Interviewer: The target is a GIY-YIG domain-containing protein from the PVC group: MVPSLSRDTPVVYILSLRSGVFYVGCSTDFEARLREHEHGTACHTTRVDPPEGLLFVEVQPDFPTARRREAQIKRWSRAKKQALVNRDYRLLQQLSRSRE

The starting antibody Fv, numbered sequentially along each chain, is: VH: EVQLQQSGAELVKPGASVKISCKASGYLFIAYALNWVKQSRGKSLEWIGYIDPVSGKTNYNQRFKGKATLTVDKSSSTAYIQLNSLTSEDSAVYYCARDLSSLLPVMQYWGQGTSVTVSS VL: DIVMTQTTSSLSASLGDRVTISCRASQDVNDSLNWYQQKPDGTVKLLLYYADKLASGVPSRFSGSGSGTDYSLTISNLEPEDIATYYCQQDFTPPFTFGGGTKLEIK

Designer: All structures and binding effects here are computed predictions, not measurements.

Interviewer: The first trial is L:Phe92Tyr, with L: marking the light chain, H: the heavy chain and no prefix the target. This CDR-L3 phenylalanine rests against Arg90. Does binding go down?

Designer: No, predicted binding stays about level. Tyrosine rests against Arg90 too, so its hydroxyl seems to add little. The starting Fv remains the working design.

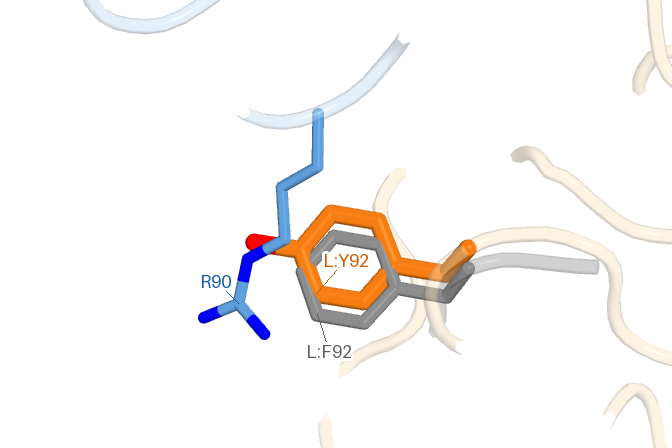
L:Phe92Tyr beside Arg90, with the old side chain gray, the new one orange and target residues blue. Each close-up shows one of several predicted models, with close polar atoms joined by dashes; the description keeps to bonds found in a majority of the models.

Interviewer: In CDR-H1, H:Leu28 touches Ser6 and Val59. Does H:Leu28Tyr make a weaker binder?

Designer: Yes, it is predicted to be weaker. The ring reaches Leu5, Val11, Phe30, Val57 and Val59, but H:Ile30 loses its contact with Phe30. The larger side chain may compete with its neighbour for space, so leucine stays.

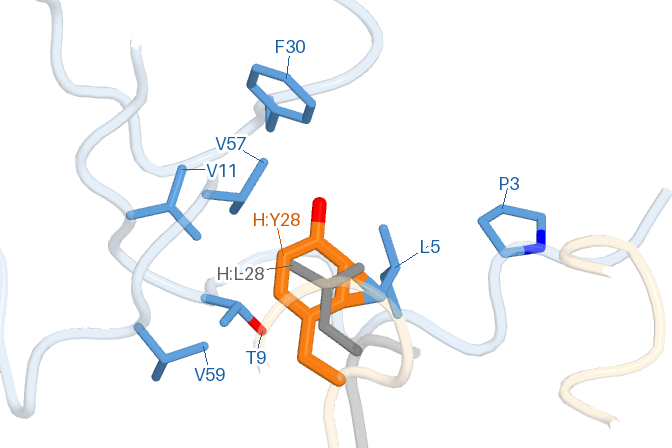
H:Leu28Tyr among Leu5, Val11, Phe30, Val57 and Val59.

Interviewer: H:Tyr32, in the same loop, lies against Val59. If I ordered H:Tyr32Arg, would it bind better or worse than the working design?

Designer: Far worse, by prediction, and it is dropped. No reliable binding pose emerges, so the new contacts are unknown. A flexible, charged side chain is probably a poor replacement for a ring beside hydrophobic valine.

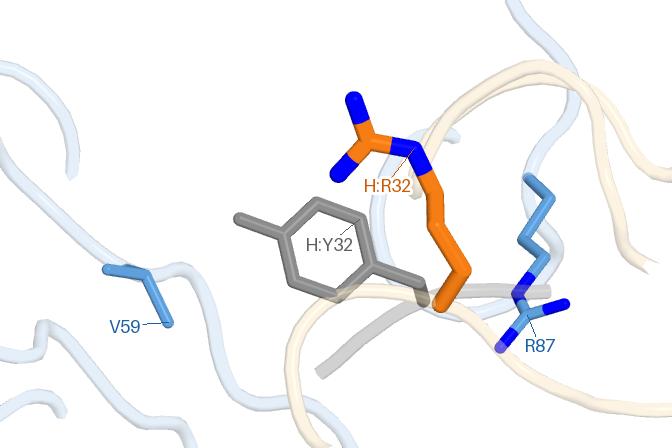
H:Tyr32Arg with Val59 and Arg87.

Interviewer: H:Tyr32Val puts a hydrophobic residue at that Val59 contact. Does it improve on the working design?

Designer: No, computed binding declines sharply, again without a dependable pose. Hydrophobicity alone seems insufficient, perhaps because valine cannot fill the ring's space. Tyrosine stays.

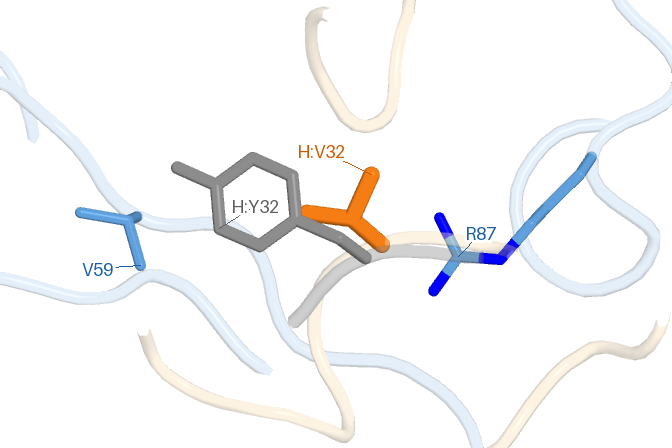
H:Tyr32Val with Val59 and Arg87.

Interviewer: Next come H:Ile30Val and H:Ser102Tyr together. The isoleucine touches Phe30 and Val57, while the CDR-H3 serine sits against Phe56 and Glu58, hydrogen bonding to the latter. Does binding fall?

Designer: Yes, predicted binding falls steeply, and neither is kept. The complex cannot be modelled with confidence. Tyrosine may crowd the serine's site and valine may cover less surface, but their effects cannot be separated.

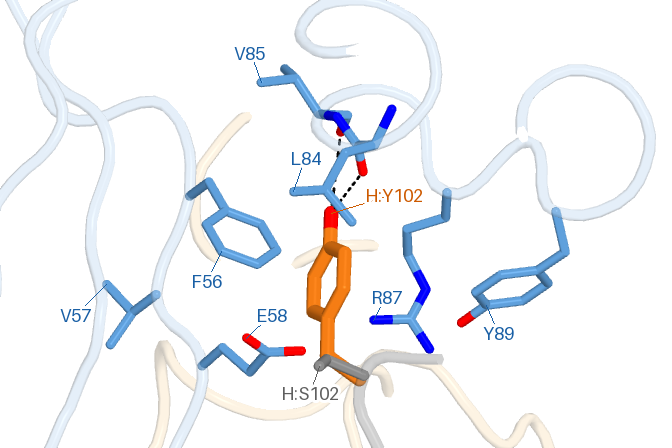
H:Ser102Tyr near Phe56, Glu58, Leu84, Arg87 and Tyr89.

Interviewer: In CDR-H1, H:Tyr27 only grazes Leu5, and H:Tyr32 meets Val59. Do H:Tyr27Trp and H:Tyr32Leu together weaken the binder?

Designer: Yes, it is predicted to be much weaker, and both are discarded. There is no trustworthy pose. Losing the ring at H:32 would fit the earlier results, though the bulky tryptophan could also contribute.

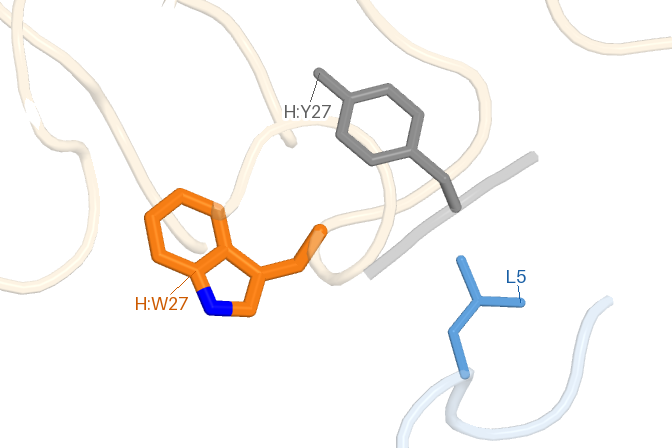
H:Tyr27Trp near Leu5, with the variant laid onto the earlier design's pose.

Interviewer: H:Ala31, also in CDR-H1, sits against Val57. Would H:Ala31Tyr bind better or worse?

Designer: Much worse in the prediction, with no convincing placement on the target. Alanine probably fits close to this target strand, leaving too little room for a ring, and it stays.

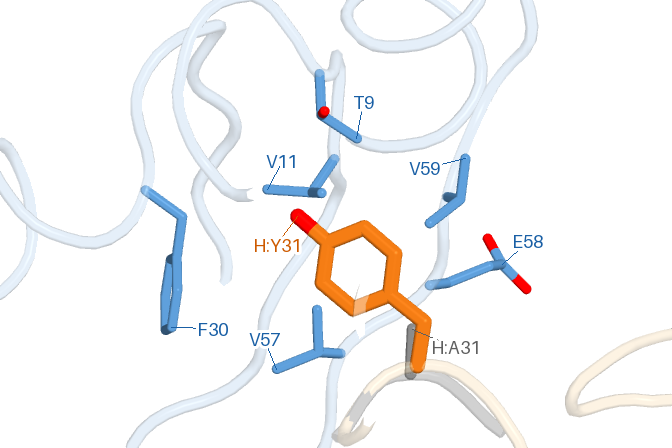
H:Ala31Tyr laid onto the earlier design's pose, near Val11, Phe30, Val57 and Val59.

Interviewer: H:Asp99Glu and H:Leu104Ser change two CDR-H3 residues that only brush Tyr89. Compared with the working design, does binding improve?

Designer: Yes, predicted binding improves, and both enter the working design. H:Glu99 forms a salt bridge with Arg87 and a hydrogen bond to Tyr89, while H:Ser104 still only brushes Tyr89. Arg87 also gains a contact with H:Ala33, a hydrogen bond to the H:Ala31 backbone, and another from its own backbone to H:Tyr50. Glutamate's extra methylene plausibly brings its charge within reach, although neither substitution is tested alone.

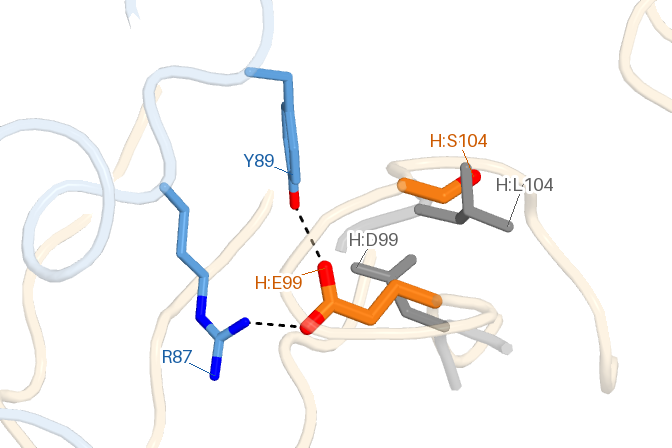
H:Asp99Glu and H:Leu104Ser with Arg87 and Tyr89.

Interviewer: That serine skims Tyr89, and the adjacent H:Pro105 presses against it. After H:Ser104Lys with H:Pro105Thr, does binding go down?

Designer: Yes, modelled binding goes down, so the pair is set aside. Both new residues scarcely reach Tyr89. H:Tyr50 loses its packing there, and Arg87 loses its hydrogen bonds with H:Ala31 and H:Tyr50. Altering this loop may unsettle the surrounding network.

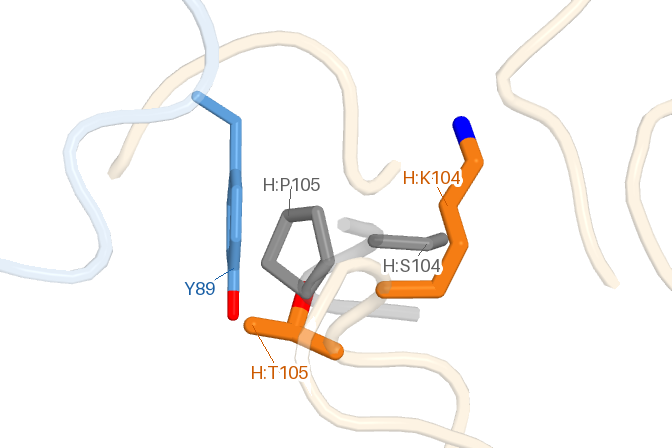
H:Ser104Lys and H:Pro105Thr beside Tyr89.

Interviewer: In CDR-H2, H:Asp52 lies against Arg87 and forms a salt bridge with it. Does H:Asp52Val make a weaker binder?

Designer: No, a stronger one by prediction, and it joins the working design. Valine keeps the Arg87 contact without the salt bridge. H:Lys57 trades its hydrogen bond to Asn86 for packing, and H:Ala33 loses its contact with Arg87. With H:Glu99 already pairing with that arginine, a second carboxylate may not repay the cost of shedding its water, whereas valine can suit the arginine's nonpolar stem.

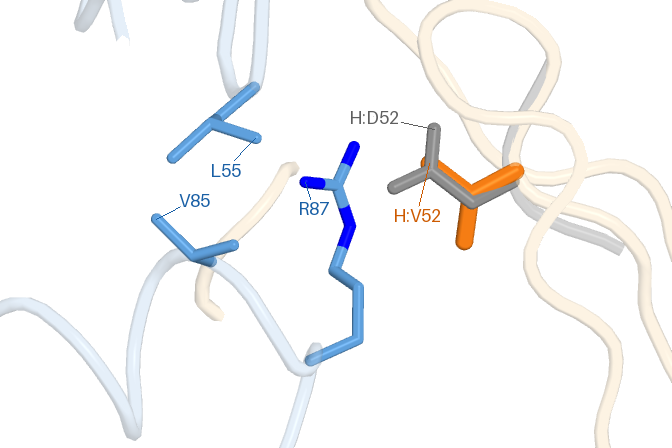
H:Asp52Val with Leu55, Val85 and Arg87.

Interviewer: Suppose I order H:Tyr32Phe, removing the hydroxyl from the ring against Val59. Is binding better or worse?

Designer: Neither, it is predicted to be about the same, so tyrosine stays. Phenylalanine keeps the Val59 contact. Taken with the earlier substitutions here, this suggests that the aromatic ring matters and the hydroxyl is dispensable.

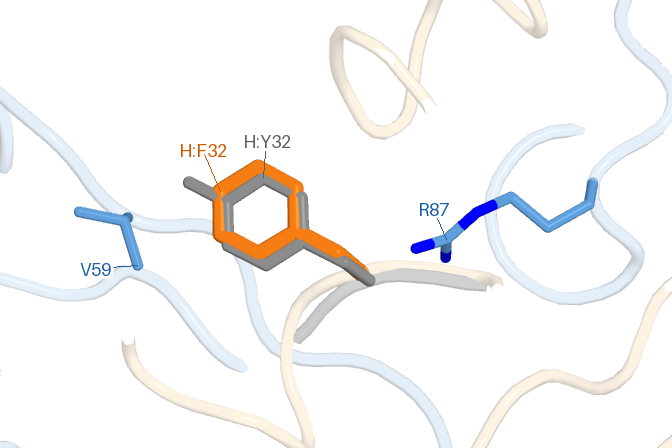
H:Tyr32Phe with Val59 and Arg87.

Interviewer: Now H:Pro105Thr comes alone, replacing the proline against Tyr89. Does it improve on the working design?

Designer: No, computed binding declines greatly, and proline is retained. Threonine still contacts Tyr89. H:Tyr50 gains a hydrogen bond to the Asn86 backbone, while H:Ser102 gains packing against Glu58 and a backbone hydrogen bond to Tyr89. However, H:Tyr50 again loses its packing on Tyr89. The contacts hardly explain so large a drop; proline's rigidity may be what holds the loop in shape.

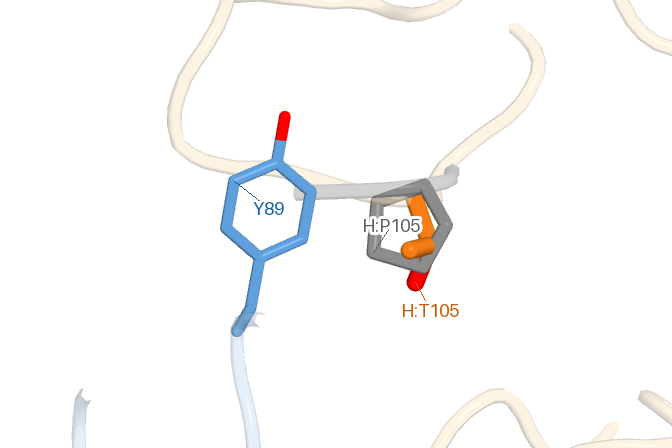
H:Pro105Thr beside Tyr89.

Interviewer: H:Leu103 in CDR-H3 lightly touches Glu58, Arg69, Leu84, Tyr89 and Leu92. Does binding fall after H:Leu103Thr?

Designer: No, predicted binding rises instead, and threonine is carried forward. It makes the same light contacts, while H:Ile30 gains one with Pro3. A smaller, polar residue may suit these partly charged surroundings, but the contacts give no clear explanation.

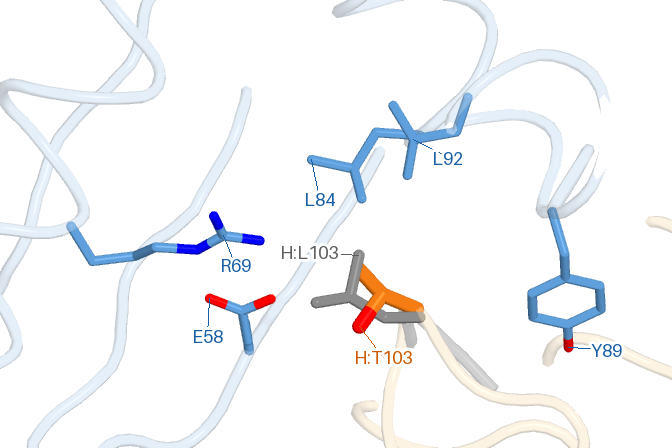
H:Leu103Thr among Glu58, Arg69, Leu84, Tyr89 and Leu92.

Interviewer: In CDR-L3, L:Thr93 has no consistent target contact, and L:Phe96 leans on Tyr89. Do L:Thr93Asn and L:Phe96Tyr together weaken binding?

Designer: No, modelled binding is essentially unchanged, and neither is adopted. L:Asn93 hydrogen bonds to Arg90, while L:Tyr96 only grazes Tyr89. The gain and loss may cancel.

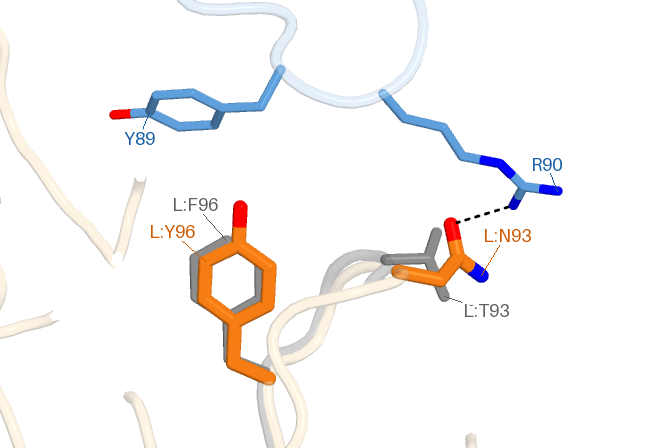
L:Thr93Asn and L:Phe96Tyr with Tyr89 and Arg90.

Interviewer: L:Asn30 in CDR-L1 just reaches Arg97. Would L:Asn30Asp bind better or worse?

Designer: Neither, the prediction is about the same, so asparagine stays. Aspartate makes no lasting target contact. Opposite charges probably offer little when they do not settle into a pair.

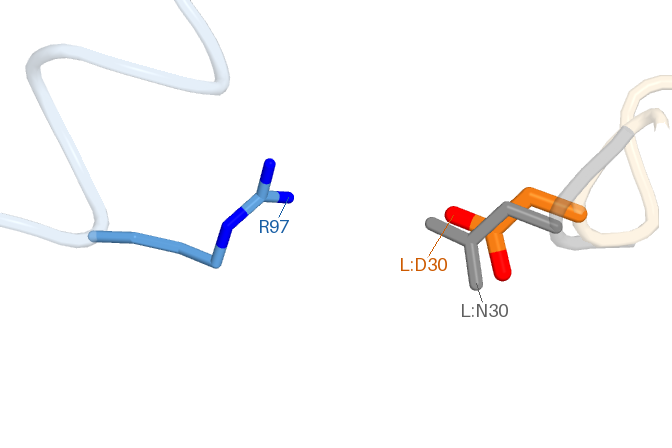
L:Asn30Asp with Arg97.

Interviewer: Which design comes out best overall?

Designer: The one carrying H:Asp52Val, H:Asp99Glu, H:Leu103Thr and H:Leu104Ser. It is predicted to bind far better than the starting Fv, with a confidently modelled interface.

Its sequence is: VH: EVQLQQSGAELVKPGASVKISCKASGYLFIAYALNWVKQSRGKSLEWIGYIVPVSGKTNYNQRFKGKATLTVDKSSSTAYIQLNSLTSEDSAVYYCARELSSTSPVMQYWGQGTSVTVSS VL: DIVMTQTTSSLSASLGDRVTISCRASQDVNDSLNWYQQKPDGTVKLLLYYADKLASGVPSRFSGSGSGTDYSLTISNLEPEDIATYYCQQDFTPPFTFGGGTKLEIK

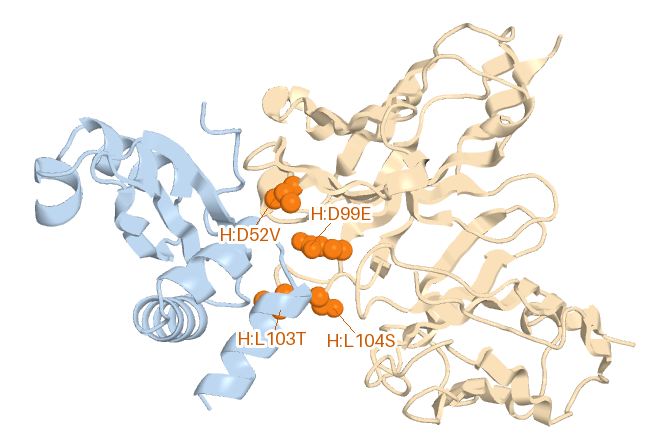
The whole final complex, with the target pale blue, the binder pale orange and side chains that differ from the start as orange spheres.

Interviewer: What does this target want from a binder?

Designer: Along the strand from Leu54 to Val59, the predictions favor closely fitted, mostly hydrophobic side chains. Val59 takes H:Leu28 and an aromatic ring at H:32, Val57 takes H:Ile30 and the small H:Ala31, and H:Val54 covers Leu54 and Leu55. H:Ser102 supplies a hydrogen bond to Glu58.

Around Arg87 and Tyr89, they favor glutamate at H:99 with nonpolar valine at H:52, supported by H:Tyr50, H:Pro105 and L:Phe96. Small polar residues suit H:103 and apparently H:104, and either phenylalanine or tyrosine at L:92 serves against Arg90.

They argue against tyrosine's bulk at H:28 or H:31, and possibly H:102, against losing the ring at H:32, and against exchanging H:Pro105 for threonine. Extra contacts do not by themselves improve predicted binding, especially when existing packing is lost.